Biochemist: A helical glutamine on the target lies beneath both the binder's sheet and its helix. That target is an Actinomycetes protein containing an antitoxin Xre/MbcA/ParS-like toxin-binding domain, and the design is a 66-residue minibinder.

The target sequence is: MPTAVTTGQHARTARMDVHEVAAVLVQGLGPTLVAAMTGSKDRKLPSKWAKPDGPRPSADFTRRLQLGHRVWVALSESESEHVARQWFLGGNPVLHEDTPITAIREDRGSEVIEAVESFLRGDPDV

The starting binder is: MILEIDLPKLGLRVEVDRDPRTGGYIMVVYRPSGRVVSRHRLFDKEQLLDLIKDLIWYHLQEKAAR

Structural biologist: That glutamine is Gln86, with the target's His82, Val83 and Arg85 nearby. Every structure and binding effect here is predicted by computation rather than measured at the bench. Each mutant is built on the template, meaning the best design so far.

Biochemist: With valine 29 to lysine, which way does binding move?

Structural biologist: Downward; predicted binding deteriorates. Val29, on the binder's third strand, rests against the target's Gln86. The mutant has no reliable placement on the target, perhaps because a long, charged side chain fits poorly where a compact, nonpolar one sits.

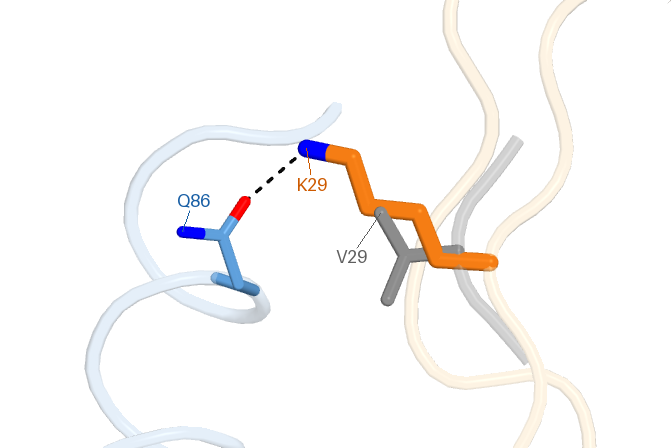
Valine 29 to lysine beside target Gln86, with the old side chain gray, the new one orange and target residues blue. Each close-up shows one of several predicted models, with close polar atoms joined by dashes; the text goes by what most predictions agree on, which may be fewer bonds.

Biochemist: Give me a call on leucine 10 to serine, valine 29 to glutamate and tyrosine 58 to arginine: keep, cut or indifferent?

Structural biologist: Cut; modelled binding worsens. In the template, Leu10 touches target His82, Val29 meets target Gln86, and Tyr58 lies against target His82 and Arg85. No dependable complex emerges once all three become more polar, and the blame can't be divided.

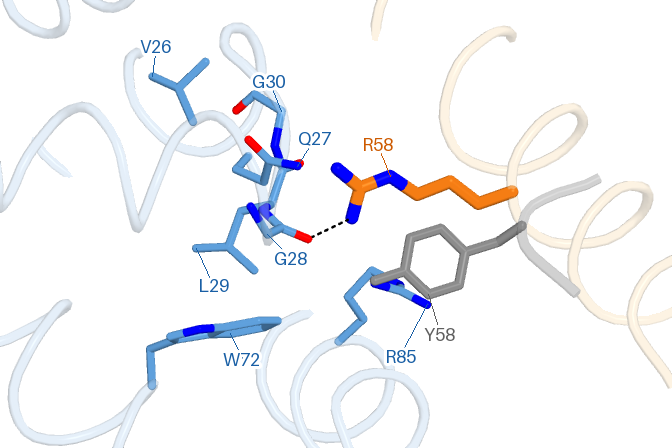
Tyrosine 58 to arginine, with target residues including Trp72 and Arg85.

Biochemist: With arginine 31 to histidine and arginine 35 to glutamate, does the binder become less sticky?

Structural biologist: Yes, it is predicted to be less sticky. These binder loop arginines form salt bridges, Arg31 with target Glu79 and Arg35 with target Asp125. The mutant's position is uncertain, but a glutamate facing this acidic patch may be repelled.

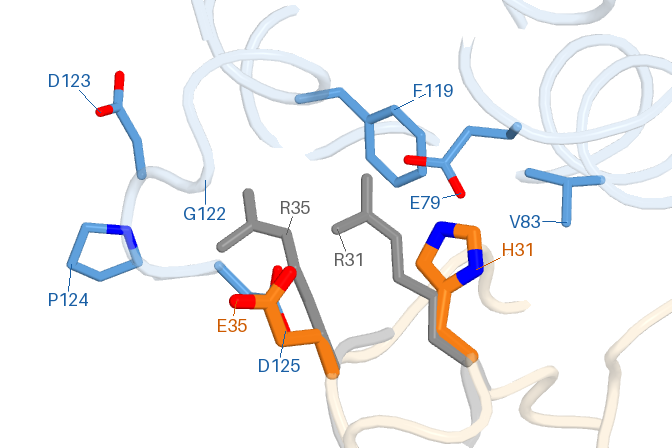
Arginine 31 to histidine and arginine 35 to glutamate, overlaid on the template's pose near target Glu79, Phe119 and Asp125.

Biochemist: Is leucine 10 to glutamine, with valine 29 to serine and aspartate 54 to glutamine, an upgrade?

Structural biologist: No, a predicted downgrade, with no clear binding arrangement. The binder's helical Asp54 gives up the charge that pairs with target Arg85, while the nonpolar side chains against target His82 and Gln86 turn polar. Any of these could contribute.

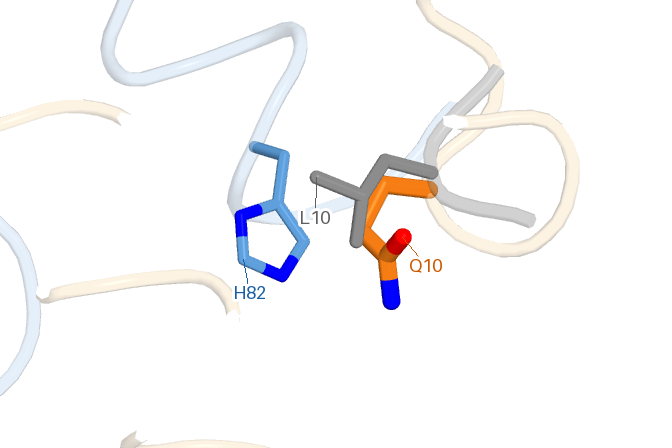
Leucine 10 to glutamine beside target His82.

Biochemist: Does histidine 40 to asparagine, with lysine 63 to alanine, cost affinity?

Structural biologist: Yes, computed affinity falls. His40, on the binder's fourth strand, hydrogen-bonds to target Gln86 and leans on target Leu89, whereas binder Lys63 has no lasting contact. Losing the ring seems the likelier cause, though it isn't isolated and the mutant can't be placed reliably.

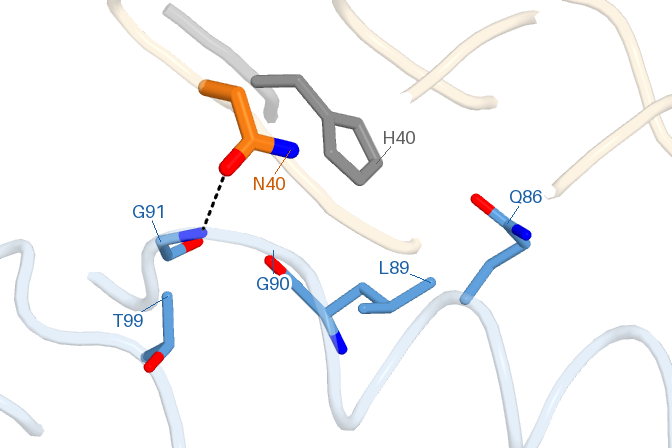
Histidine 40 to asparagine near target Gln86, Leu89 and Gly90.

Biochemist: In the model, does arginine 31 to leucine tighten or loosen the complex?

Structural biologist: It tightens the modelled complex greatly, and this mutant becomes the template. Binder Arg31 pairs with target Glu79 and lies against target Phe119, hydrogen-bonding to its backbone. Leu31 gives that up and only grazes target Glu79 and Val83. A shorter, nonpolar side chain may suit this partly hydrophobic spot, but the contacts don't explain so large a gain.

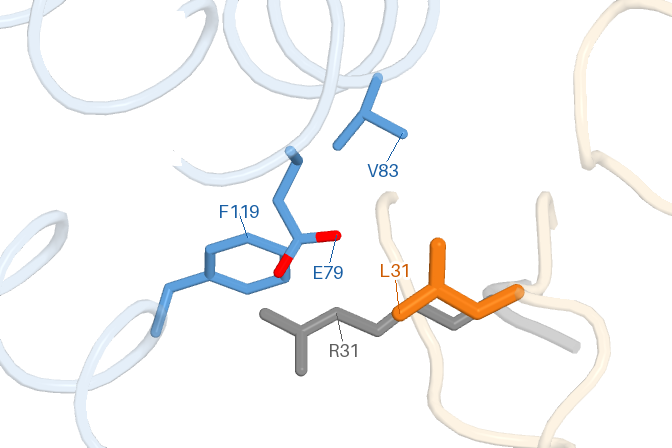
Arginine 31 to leucine near target Glu79, Val83 and Phe119.

Biochemist: Which direction does binding take with leucine 12 to serine, leucine 31 to threonine and tyrosine 58 to tryptophan?

Structural biologist: Downward, in the prediction. Binder Ser12 adds a hydrogen bond to target His82, but Thr31 makes no consistent contact, and Trp58 keeps target Arg85 while leaving that histidine. The new bond apparently can't offset the other changes.

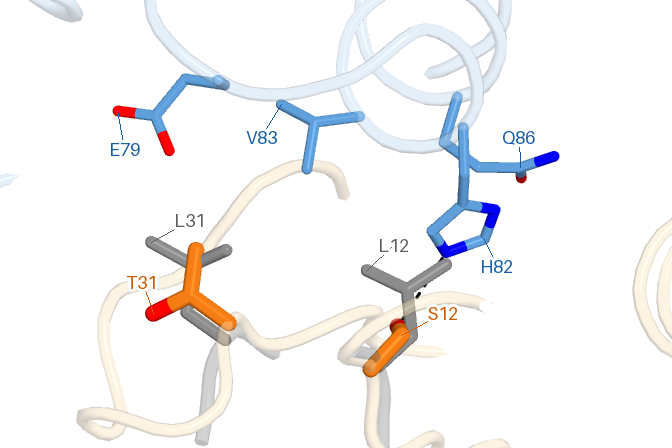
Leucine 12 to serine and leucine 31 to threonine near target Glu79, His82, Val83 and Gln86.

Biochemist: Keep, cut or indifferent on methionine 27 to leucine with tyrosine 58 to glutamate?

Structural biologist: Cut; computed binding worsens. Binder Glu58 hydrogen-bonds to target His82 but lacks tyrosine's contact with target Arg85. Binder Leu27 loses methionine's faint touch on target Gln86, and a salt bridge from binder Arg41 to target Glu97 also goes. Either mutation could be responsible.

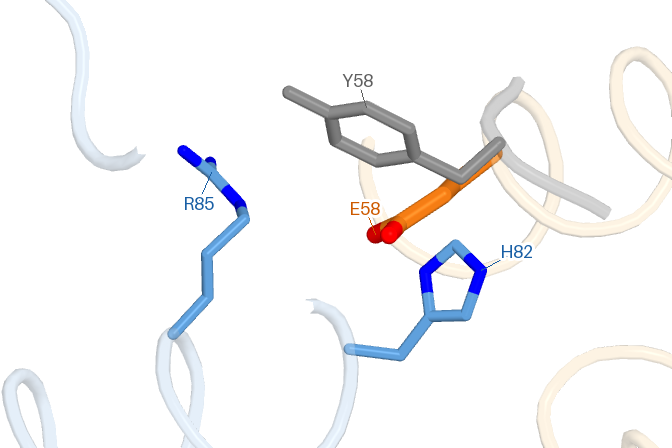
Tyrosine 58 to glutamate beside target His82 and Arg85.

Biochemist: Is the binder less sticky with leucine 10 to serine, leucine 12 to glycine and arginine 39 to glutamate?

Structural biologist: Yes, far less sticky in the model, and without a trustworthy placement. Both template leucines touch target His82, while binder Arg39 pairs its backbone with target Gly91 and its charge with target Asp125. Stripped packing, a more flexible strand and charge repulsion are all plausible costs.

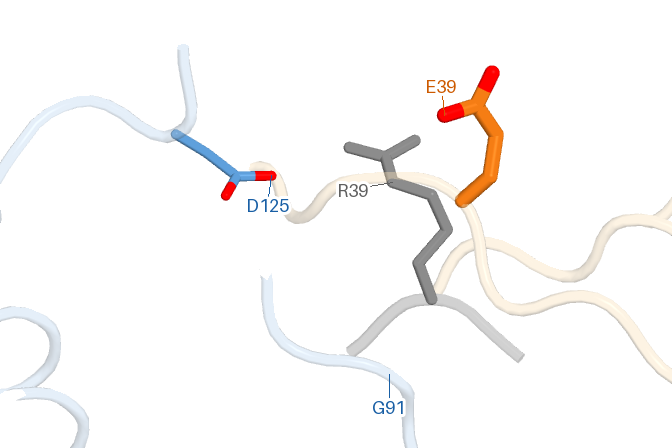
Arginine 39 to glutamate, overlaid on the template's pose near target Gly91 and Asp125.

Biochemist: Is arginine 35 to lysine an upgrade?

Structural biologist: More of a predicted sidegrade, so the template stays. Binder Lys35 still touches target Phe119, moves its hydrogen bond from that residue's backbone to that of target Asp123, and pairs with target Asp125. One set of contacts seems to substitute for another.

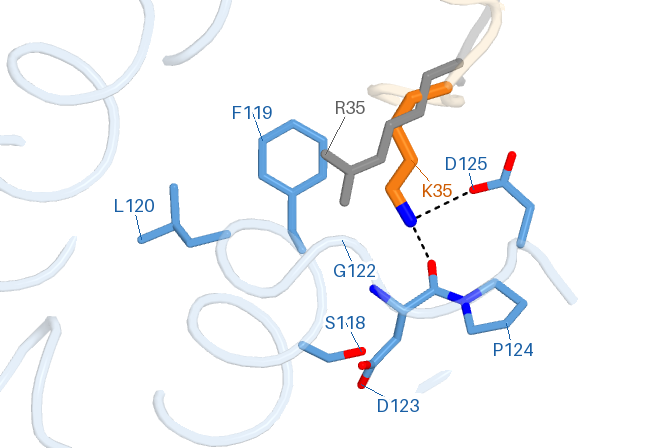
Arginine 35 to lysine near target Phe119, Asp123 and Asp125.

Biochemist: Is affinity lost with serine 38 to alanine, histidine 40 to phenylalanine and leucine 51 to lysine?

Structural biologist: No, predicted affinity rises, and all three enter the template. Binder Ser38 and His40 both hydrogen-bond to target Gln86, the serine to its backbone. Those bonds go; Ala38 sits against target Gly90, and Phe40 keeps covering target Leu89 and Gly90. On the binder's helix, Lys51 trades leucine's slight touch on target Leu89 for a hydrogen bond to target Gln86. The helix may take over the polar role as the strand turns more hydrophobic, but the credit belongs to the set.

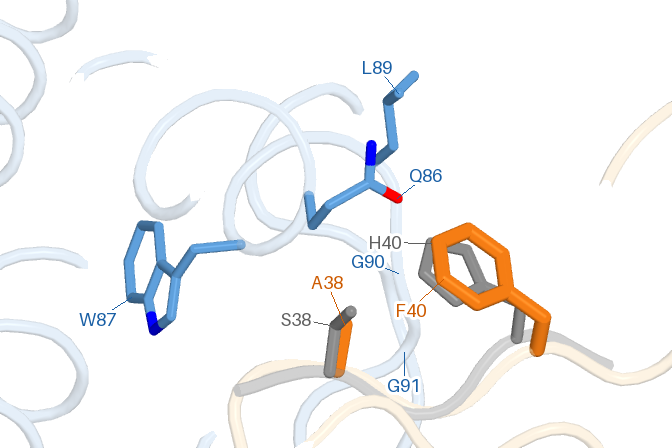
Histidine 40 to phenylalanine and serine 38 to alanine near target Gln86, Leu89 and Gly90.

Biochemist: Does leucine 10 to isoleucine, with tyrosine 58 to glutamate, tighten or loosen the modelled complex?

Structural biologist: It is predicted to tighten, and both join the template. Binder Ile10 stays against target His82. Tyr58 now only rests on target Arg85, whereas Glu58 forms a salt bridge with it and also touches and hydrogen-bonds to target His82. That bridge is absent from the earlier glutamate mutant, so context may matter, though neither mutant isolates this mutation.

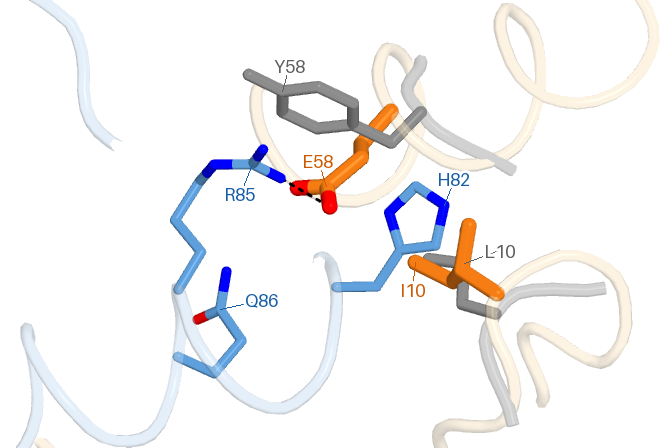
Tyrosine 58 to glutamate and leucine 10 to isoleucine near target His82, Arg85 and Gln86.

Biochemist: Where does binding go with phenylalanine 40 to tyrosine, lysine 51 to arginine and leucine 55 to alanine?

Structural biologist: Down; it is expected to deteriorate. Binder Tyr40 gains a hydrogen bond to target Gln86, but Arg51 loses lysine's bond to it and Ala55 loses leucine's packing there. The binder's helix letting go of that glutamine may outweigh the gain.

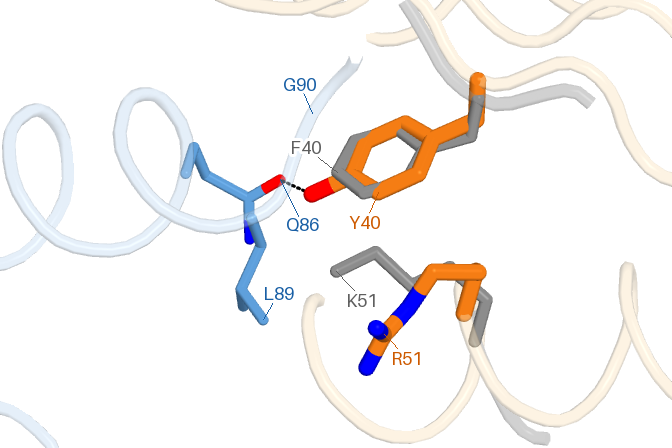
Phenylalanine 40 to tyrosine and lysine 51 to arginine near target Gln86, Leu89 and Gly90.

Biochemist: What's the call on phenylalanine 40 to tryptophan with glutamate 62 to methionine?

Structural biologist: Cut; predicted binding worsens sharply. Binder Trp40 still covers target Leu89 and Gly90, but Met62 loses glutamate's hydrogen bond and packing with target His82. Binder Lys51 also releases target Gln86. The missing polar contacts or the bulkier ring could be at fault.

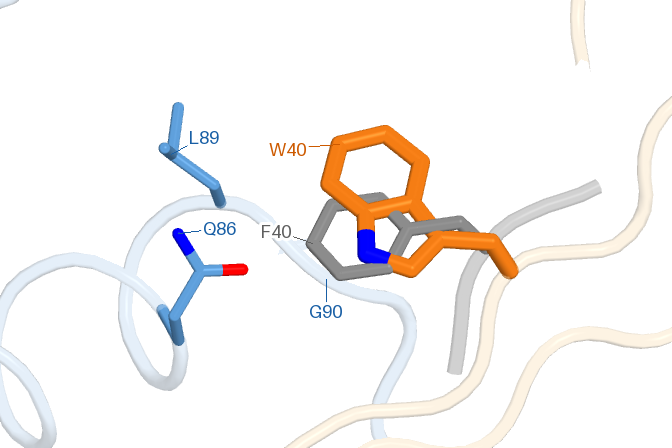
Phenylalanine 40 to tryptophan near target Gln86, Leu89 and Gly90.

Biochemist: Do leucine 12 to glutamate and glutamate 58 to isoleucine make the binder less sticky?

Structural biologist: Yes, much less, as modelled. Binder Glu12 exchanges packing on target Val83 for hydrogen bonds to target His82 and Gln86. Binder Ile58 touches that histidine but can neither hydrogen-bond to it nor pair with target Arg85. The binder's Leu31, Lys51 and Leu55 lose contacts too, suggesting that charge and hydrophobic surface can't simply swap places.

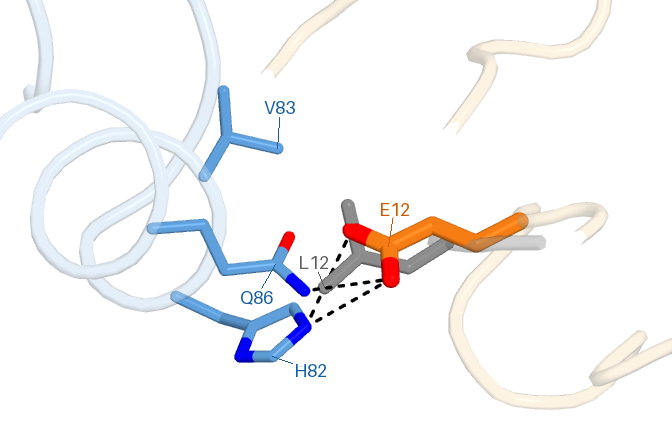
Leucine 12 to glutamate near target His82, Val83 and Gln86.

Biochemist: Does arginine 35 to alanine count as an upgrade?

Structural biologist: No, a computed sidegrade, and the template keeps arginine. Binder Ala35 drops the contacts with target Phe119 and Gly122, while binder Leu31 picks up target Glu79 and Phe119. Either that compensates or the arginine contributes little.

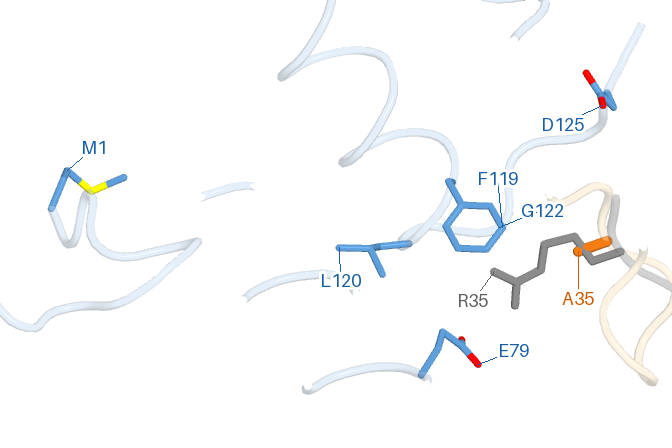
Arginine 35 to alanine near target Glu79, Phe119 and Gly122.

Biochemist: Does the binder lose affinity with alanine 38 to isoleucine and glutamate 58 to aspartate?

Structural biologist: Yes, the predicted loss is large, and no convincing complex forms. Binder Ala38 sits against target Gly90, where a branched side chain may not fit. The shorter Asp58 may also struggle to reach target His82 and Arg85. The two effects can't be separated.

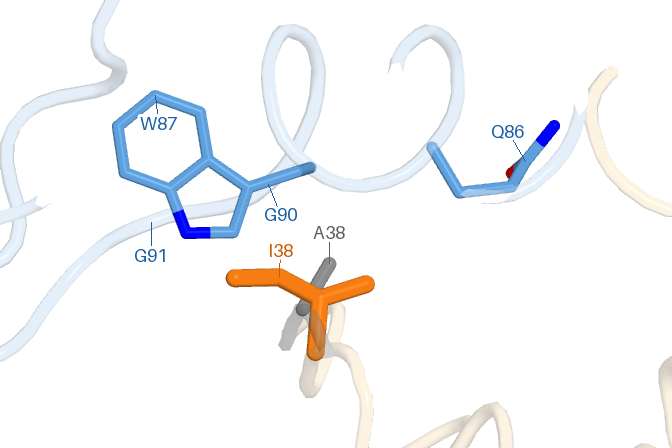
Alanine 38 to isoleucine near target Gln86, Trp87, Gly90 and Gly91.

Biochemist: Which design comes out best overall?

Structural biologist: The template carrying Ile10, Leu31, Ala38, Phe40, Lys51 and Glu58. It is predicted to bind far better than the start, with a confidently modelled interface.

Its sequence is: MILEIDLPKIGLRVEVDRDPRTGGYIMVVYLPSGRVVARFRLFDKEQLLDKIKDLIWEHLQEKAAR

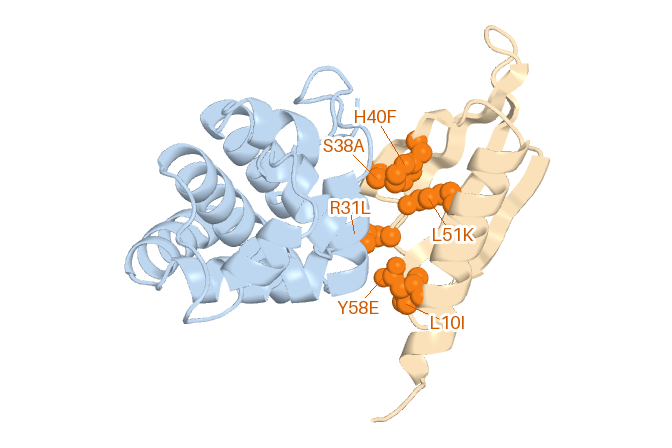
The whole final complex, with the target pale blue, the binder pale orange and side chains that differ from the start as orange spheres.

Biochemist: So what does this target want from a binder?

Structural biologist: The predictions favor nonpolar packing from the binder's sheet and loops. Leucine at 31, beside target Val83, is the only gain traced to a single mutation. Binder Ile10 and Leu12 cover target His82 and Val83, and binder Val29 meets target Gln86. Binder Val37, which is never varied, nestles among target Val83, Gln86, Trp87 and Phe119. Small Ala38 and aromatic Phe40 face the target's Leu89 and Gly90 patch, flanking the backbone bond from binder Arg39 to target Gly91.

From the binder's helix, they favor polar partners with reach: Lys51 for target Gln86, alongside packing from Leu55; Glu58 for target His82 and Arg85; and Glu62 for the same histidine. Binder position 35 tolerates lysine or alanine.

They disfavor lysine at binder position 29. On the less direct evidence of combined mutations, they also disfavor polar replacements at 10 and 12, acids at 35 and 39, extra bulk at 38 or 40, and replacing the glutamates at 58 and 62.